# Editing a nanobody against glutathione S-transferase

The target was a glutathione S-transferase from Burkholderiaceae.

Target sequence: MKLVGPWLSGYTRRVGVTLNLLNIPFEHLPYHAYRQPERVAAFSPMKRVPALQLDDGQVLIDSGAIVDYLDSLVPAEQRLMPAGGPERVRAMQLVSYAAACYDKLARYCDELMLRPESHRLPHLQAGYLEQMQAGFGILNDAHAEPWLLGARISQADIMTVIAFQSAAVVMPHAITGDAFPRLARLAQHAMQSTAFSSTVPDLSDLQASGLVGTNGGA

Starting nanobody, numbered sequentially rather than by an antibody scheme: QVQLVESGGGLVQAGGSLRLSCAASGSTVSTYSMGWYRQAPGKQRELVAVILASVLSRYADSVEGRSTISSDNAKNTVYLQLSSLKPEDTAVYYCNALSAIPRGDGPRDSYWGQGTQVTVSS

In silico complex, binder last:
């Protein structure tokens, strides 16, 4: 299998963490949608990441569909989603809150990175932040230790950790461990696993994105 | 107006360890991409380690497995622990605070400390 997208993409990271936890081997192709759109388009005409190319050449898109497929490849006791019933409904709702937070972060980043200053709408940016804070608040209150649903890791944890870490990097004044202490503990617990720690964005991607300085300084 | 003061450098034998400190004032380290850089004589300044908003860390290949960057938000201080030191680690080490994401309406804020000398003797 080939996973297309950089670890800087939270949805790509979700798939990478899933592959690691399920012990599914893959080749990582870290092509960036904005910087290498033609390389991404070779796998996905919509130029979106993640894309997962299967061994038969079929390409799966969007992280939700991809991780659902990956669960189907392993025995039920290894799966990252409950099989059904109220437990599955609760897991799906927590994933939905976490994914919604990440979507609002993406819209917030579009305002900062893509929209000219004179065309930015401060009330939209404030609205995106308020929705993120509400969603992270719900997730923070739901945390049942050591994982959101209790003893076993699920997709709810994967998406929540990635969304929270990404928002904390982009909005360090508002999305903090002090504001969401249970999510901070969840993320710290998750990062003890190489399944998560091996998907931290590469230094070159962080430098190219402007999140980290380049050699030579400034 | 962020001020950064490095300390903890010095002369150390190969195989030894040092802990560098970067004390910040005027703003909170957790709101920045905090980086350690080094510059050896006659070389370009290079990134050694970075910690993003106190949540994610990355390291240059040359120090991977031999270094740890961390923050103490209560003391507003970032640390670089170096171990298994080699003569090629000899350099001036600089702390940097960089805005976590570029503002679209202005230049990014970047602040540097004065540097602290690390000398590793064989």

Every structure and outcome here was computed, and none was confirmed by experiment.

## p.Ser33Met/p.Arg108Asp

We begin with two hydrogen bonds to the target's backbone: the binder's Ser33, in CDR1, bonded to Leu211, and its Arg108, in CDR3, to Gly210. With methionine and aspartate in their places, the variant was predicted to bind far more weakly. It had no reliable pose. Both bonds were probably lost, though we cannot divide the blame.

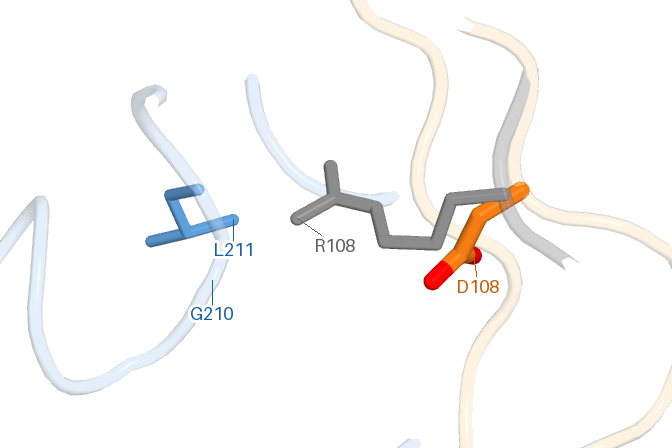
p.Arg108Asp laid onto the earlier pose near target Gly210 and Leu211, with the old side chain gray, the new one orange and target residues blue. Only one of the repeated predictions is pictured each time, with dashes for its possible hydrogen bonds; the description keeps to bonds found in a majority of the models.

## p.Arg103Trp/p.Ser110Asn

Neither of these CDR3 residues had a steady partner on the target. Tryptophan and asparagine brought tighter predicted binding, making this the best design so far. Trp103 rested against the target's Met113, while Asn110 only grazed Ala218. The new hydrophobic contact seemed the likelier contributor, but neither edit was tested alone.

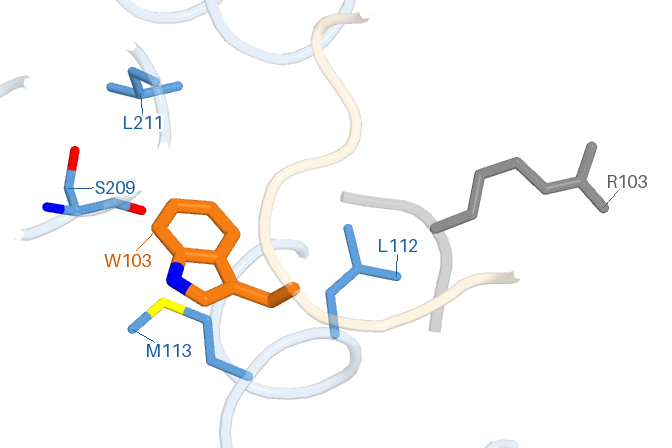
p.Arg103Trp near target Leu112 and Met113, with the old binder laid onto the new pose.

## p.Ser33Leu/p.Asp105Leu

Here leucines replaced the binder's Ser33, bonded to the target's Leu211, and Asp105, which lay near the like charge of the target's Glu117. Predicted binding was far weaker, and no dependable pose emerged. Any relief of repulsion was perhaps outweighed by crowding at position 33.

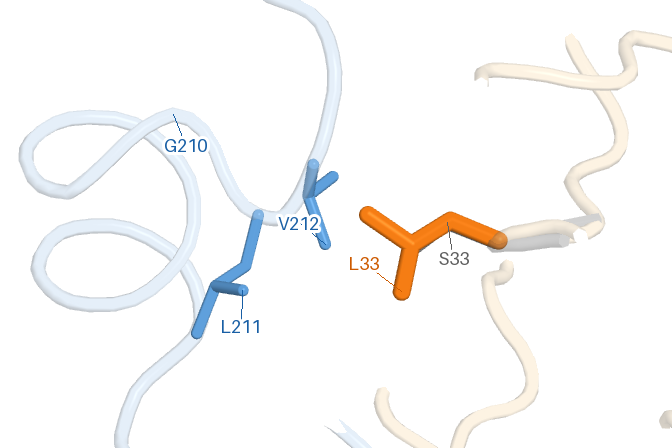
p.Ser33Leu laid onto the earlier pose, beside target Gly210, Leu211 and Val212.

## p.Pro102Tyr/p.Trp103Met

In CDR3, Pro102 had no lasting contact, and Trp103 touched the target's Met113. Changing both left predicted binding about the same, so the edits were dropped. Tyr102 brushed the target's Leu112 and His173, and Met103 lay against Leu112 and Gln125, apparently an even trade.

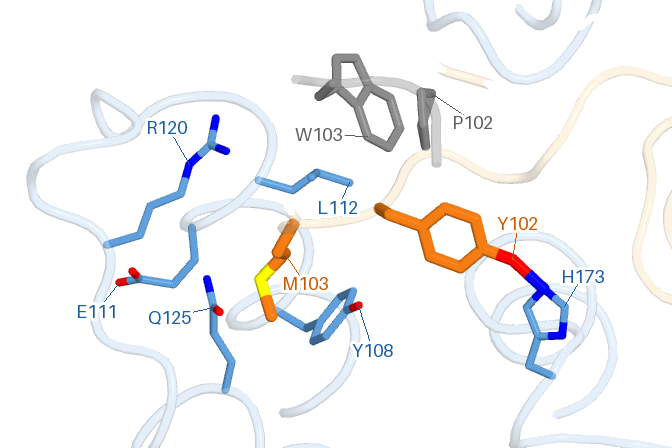
p.Pro102Tyr/p.Trp103Met near target Leu112, Gln125 and His173, with the old binder laid onto the new pose.

## p.Val50Ile

What would one extra carbon do at Val50, where CDR2 met the target's Val212? The variant was predicted to bind more weakly. Ile50 still touched Val212, but the binder's Leu52 no longer did, suggesting that the larger side chain disturbed an already snug cluster.

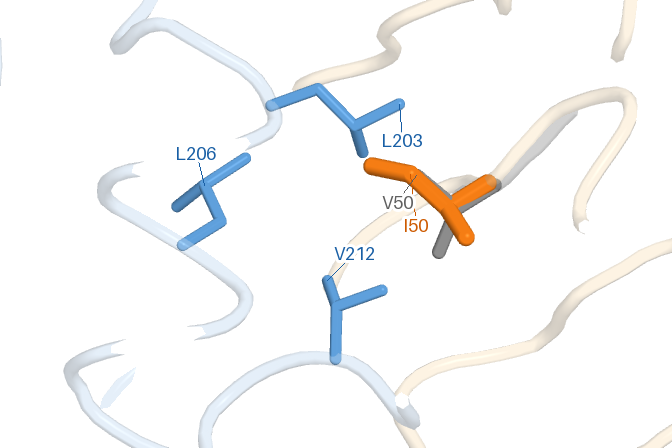
p.Val50Ile beside target Leu203, Leu206 and Val212.

## p.Ser33Thr/p.Arg58Lys

Ser33 held its bond to the target's Leu211. Arg58, in CDR2, touched the target's Val200 and Leu206, bonded to the Pro201 backbone and formed a salt bridge with Asp202. With both edits, the nanobody was predicted to bind more tightly and became the best design so far.

Thr33 kept the hydrogen bond and added contact with Val212, plausibly through its methyl group. Lys58 bonded to the Val200 backbone and lay along Asp202 and Leu203, without the salt bridge. Either edit could have supplied the gain.

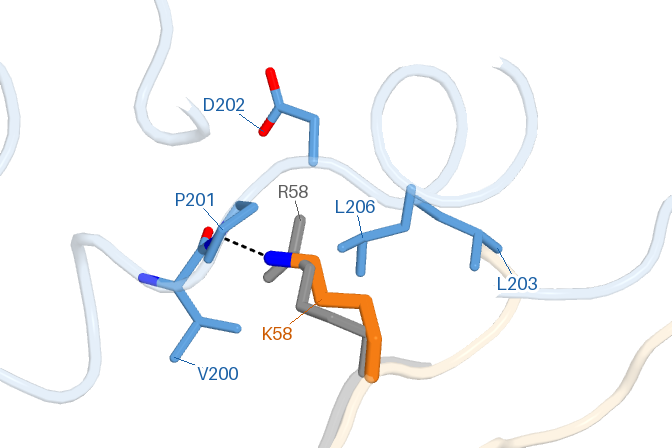
p.Arg58Lys beside target Val200, Pro201, Asp202 and Leu203.

## p.Thr31Asp

Thr31, in CDR1, sat against the target's Pro172 and His173. Aspartate there weakened predicted binding. It gained a hydrogen bond to His173 but left Pro172, while the binder's Trp103 exchanged the target's Leu112 for Gln125. The bond may not have repaid the lost packing and the cost of partly burying a charge.

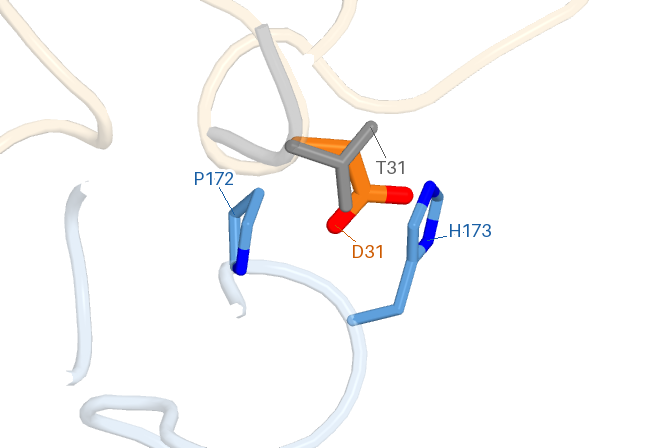
p.Thr31Asp beside target Pro172 and His173.

## p.Leu56Asn/p.Gly104Ser

Leu56, in CDR2, touched the target's Gln165 and Val200, whereas Gly104, in CDR3, had no regular partner. This variant was predicted to bind far more weakly and could not be placed with confidence. Losing a hydrophobic contact could explain that, as could restricting a flexible loop.

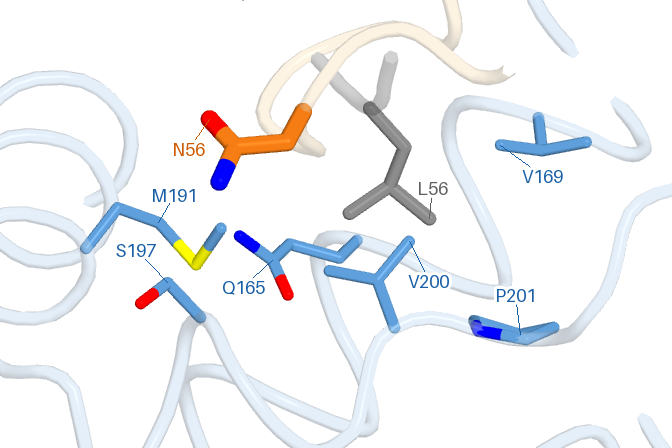
p.Leu56Asn near target Gln165, Val169 and Val200.

## p.Thr31Gly/p.Thr33Asp

Back in CDR1, Thr31 contacted the target's Pro172 and His173, and Thr33 its Leu211 and Val212. Replacing both gave weaker predicted binding. Gly31 made no steady contact, and Asp33 scarcely reached Leu211. The pose shifted, adding CDR2 contacts but breaking framework hydrogen bonds to the target's Asn215 and Gly216. One or both threonines probably helped seat the binder.

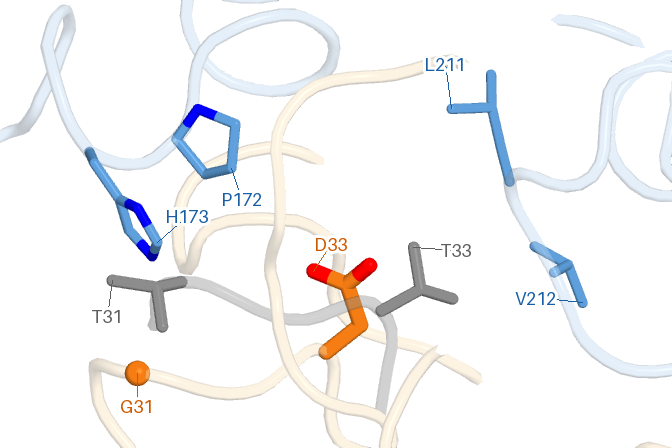
p.Thr31Gly/p.Thr33Asp near target Pro172, His173, Leu211 and Val212.

## p.Asp105Gly

By this point, Asp105 in CDR3 had no consistent target contact. The glycine variant was predicted to bind more tightly and took over as the best design so far. Gly105 merely brushed the target's Glu117, but Trp103 left Leu112 to lie against the target's Glu111 and Arg120, with its backbone bonding to Arg120. Glycine may have let the loop reposition the tryptophan, and removing a negative charge near Glu117 may also have helped.

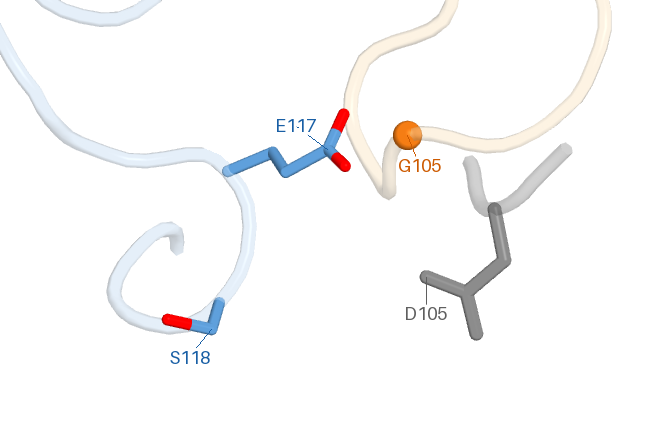
p.Asp105Gly near target Glu117 and Ser118.

## p.Leu56Lys/p.Gly104Ser

Leu56 still met the target's Gln165 and Val200, and Gly104 now skimmed its Glu117. With lysine and serine, predicted binding fell sharply, leaving no trustworthy pose. A charged side chain might suit Leu56's site poorly, but the accompanying serine again prevented a clean assignment.

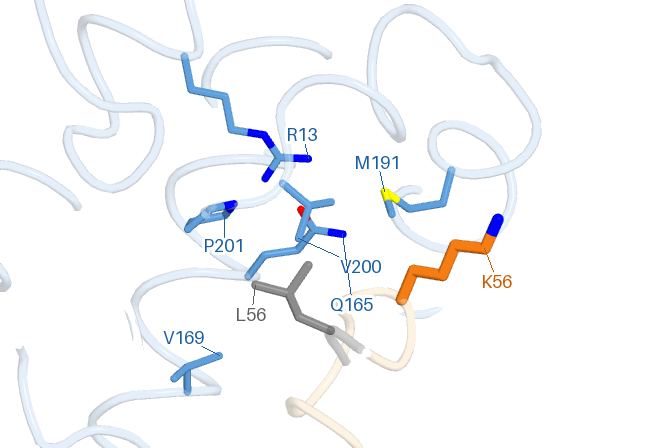
p.Leu56Lys near target Arg13, Gln165 and Val200.

## p.Thr33Leu

This time position 33 changed alone, replacing the threonine that bonded to the target's Leu211 and touched Val212. The result was far weaker predicted binding. Leu33 leaned on Leu211, but both earlier interactions were gone. Together with the methionine and aspartate variants, this suggested a site suited to a small side chain bearing a hydroxyl.

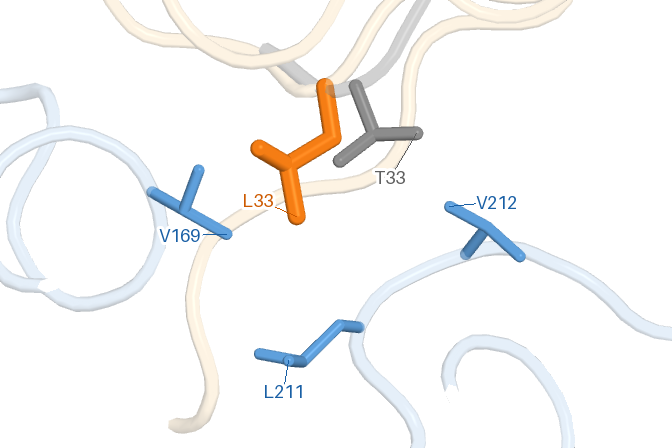
p.Thr33Leu beside target Val169, Leu211 and Val212.

## p.Lys58Ser/p.Trp103Arg

Lys58 engaged the target's Val200, Asp202 and Leu203, while Trp103 nestled among its Tyr108, Glu111, Arg120, Leu121, Gln125 and Tyr128. The variant was predicted to bind about as tightly, and was not kept.

Ser58 bonded to the target's backbone at Pro201 and Leu203, and Arg103 lay along Tyr108, Gln125 and Ala126. Elsewhere the framework gained packing, while the binder's Thr33 and Tyr37 lost hydrogen bonds. Gains and losses apparently cancelled.

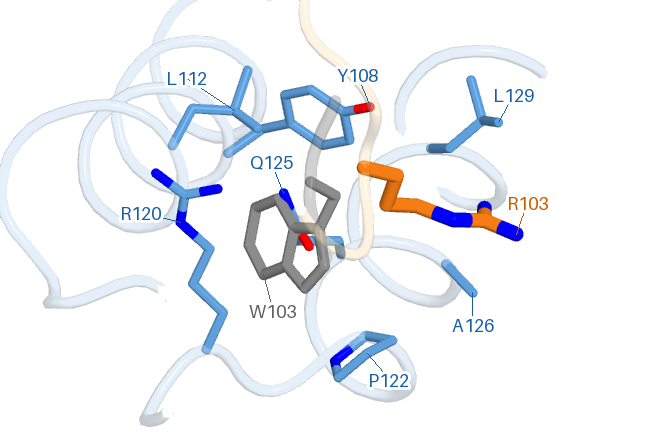
p.Trp103Arg near target Tyr108, Gln125 and Ala126.

## p.Thr31Asn/p.Val55Trp

Thr31 rested on the target's Pro172 and His173, and Val55, in CDR2, on its Ala168. Predicted binding hardly moved, and neither edit was retained. Asn31 kept only His173. Trp55 spread over the target's Gln165, Val169, Met191 and Val200 and bonded to the Gln165 backbone. That may have been offset by other losses, including the contact between the binder's Leu56 and Gln165.

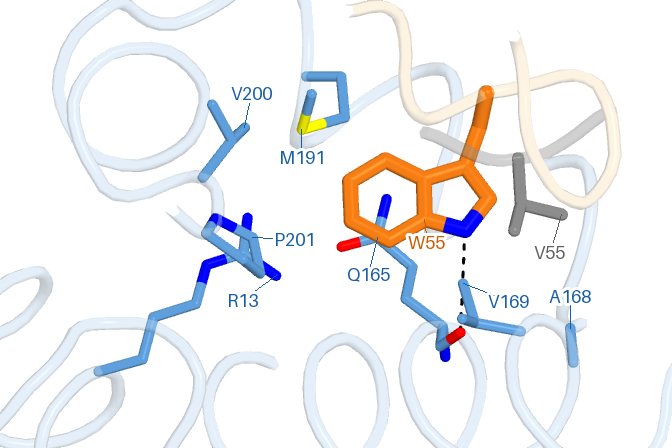
p.Val55Trp among target Gln165, Val169, Met191 and Val200.

## p.Gly104Ser/p.Arg108Gly

Gly104 lightly touched the target's Glu117, and Arg108 bonded to its Gly210 backbone. This variant was predicted to bind more weakly. Neither new residue held a contact, and Trp103 slipped from the target's Tyr108 and Glu111 toward Leu112 and Met113. The lost bond or a reshaped loop could have been responsible. Notice that a pose survived with Ser104, hinting that replacing Leu56 contributed to the larger losses earlier.

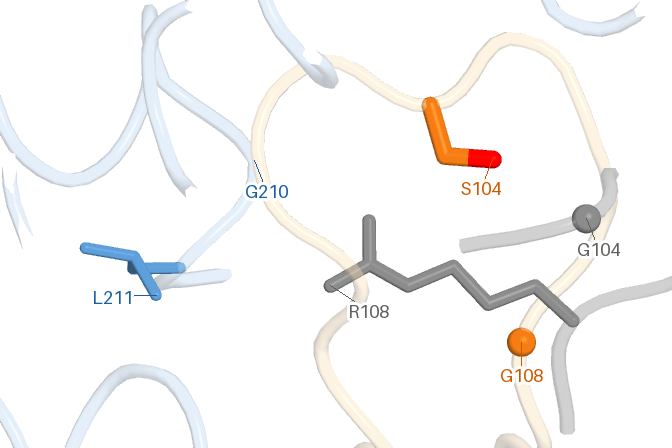
p.Gly104Ser/p.Arg108Gly with target Gly210 and Leu211.

## p.Trp103Tyr/p.Gly105His

Trp103 occupied its site around the target's Tyr108 and Arg120, with Gly105 just reaching Glu117. Tyrosine and histidine made no clear difference to predicted binding and were set aside. Tyr103 met the target's Cys109, Leu112, Met113 and Ser209, while His105 touched Leu112 and bonded to Arg120. The loop seemed to have found a comparable alternative arrangement.

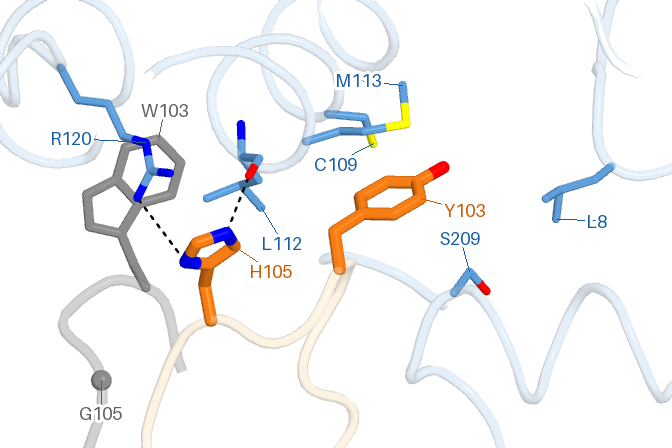
p.Trp103Tyr/p.Gly105His near target Leu112, Met113, Arg120 and Ser209, with the old binder laid onto the new pose.

## p.Val50Ala/p.Gly106Asn

Val50 contacted the target's Val212, and Gly106, in CDR3, grazed its Glu117. Predicted binding was essentially unchanged, so the best design so far stood. Ala50 still reached Val212, Asn106 had no stable partner, and the binder's Lys58 picked up the target's Leu206. Position 50 appeared to tolerate shrinking better than growing.

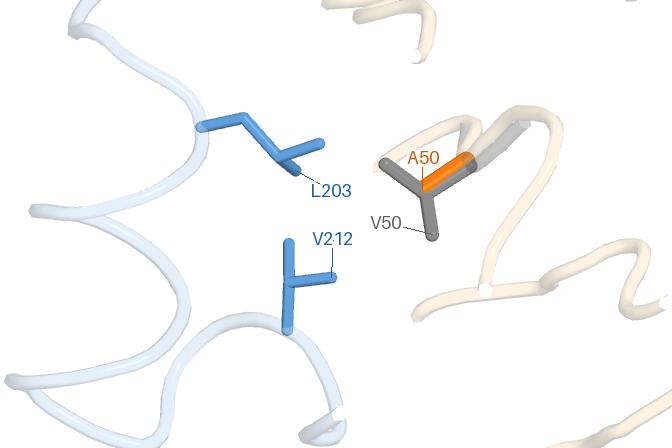
p.Val50Ala beside target Leu203 and Val212.

## p.Ser33Thr/p.Arg58Lys/p.Arg103Trp/p.Asp105Gly/p.Ser110Asn

These edits together made the best design overall. It had a confidently modelled interface and was predicted to bind far more tightly than the starting nanobody.

Final sequence: QVQLVESGGGLVQAGGSLRLSCAASGSTVSTYTMGWYRQAPGKQRELVAVILASVLSKYADSVEGRSTISSDNAKNTVYLQLSSLKPEDTAVYYCNALSAIPWGGGPRDNYWGQGTQVTVSS

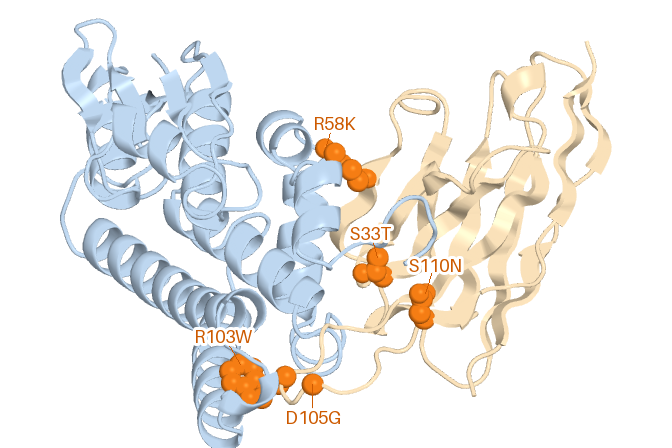
The whole final complex, with the target pale blue, the binder pale orange and side chains that differ from the start as orange spheres.

So what did this target want? The predictions favored a binder that held its C-terminal stretch through hydrogen bonds and close packing. The binder's Thr33, Tyr37 and Arg108 bonded to the target's backbone at Leu211, Gly213 and Gly210, respectively, while Val50, Leu52 and Leu98 gathered around the target's Val212. The clearest preference was for a small hydroxyl-bearing residue at binder position 33.

The predictions also favored threonine at 31, a small hydrophobic side chain at 50 and, probably, leucine at 56. In CDR3, they favored a large residue at 103 and glycine over aspartate at 105. Positions 58 and 103 accepted several chemistries, though only in paired edits.

The things to avoid were bulk at 33, isoleucine at 50 and aspartate at 31. Less certainly, the predictions also argued against aspartate at 33, polar residues at 56, serine at 104 and removing Arg108.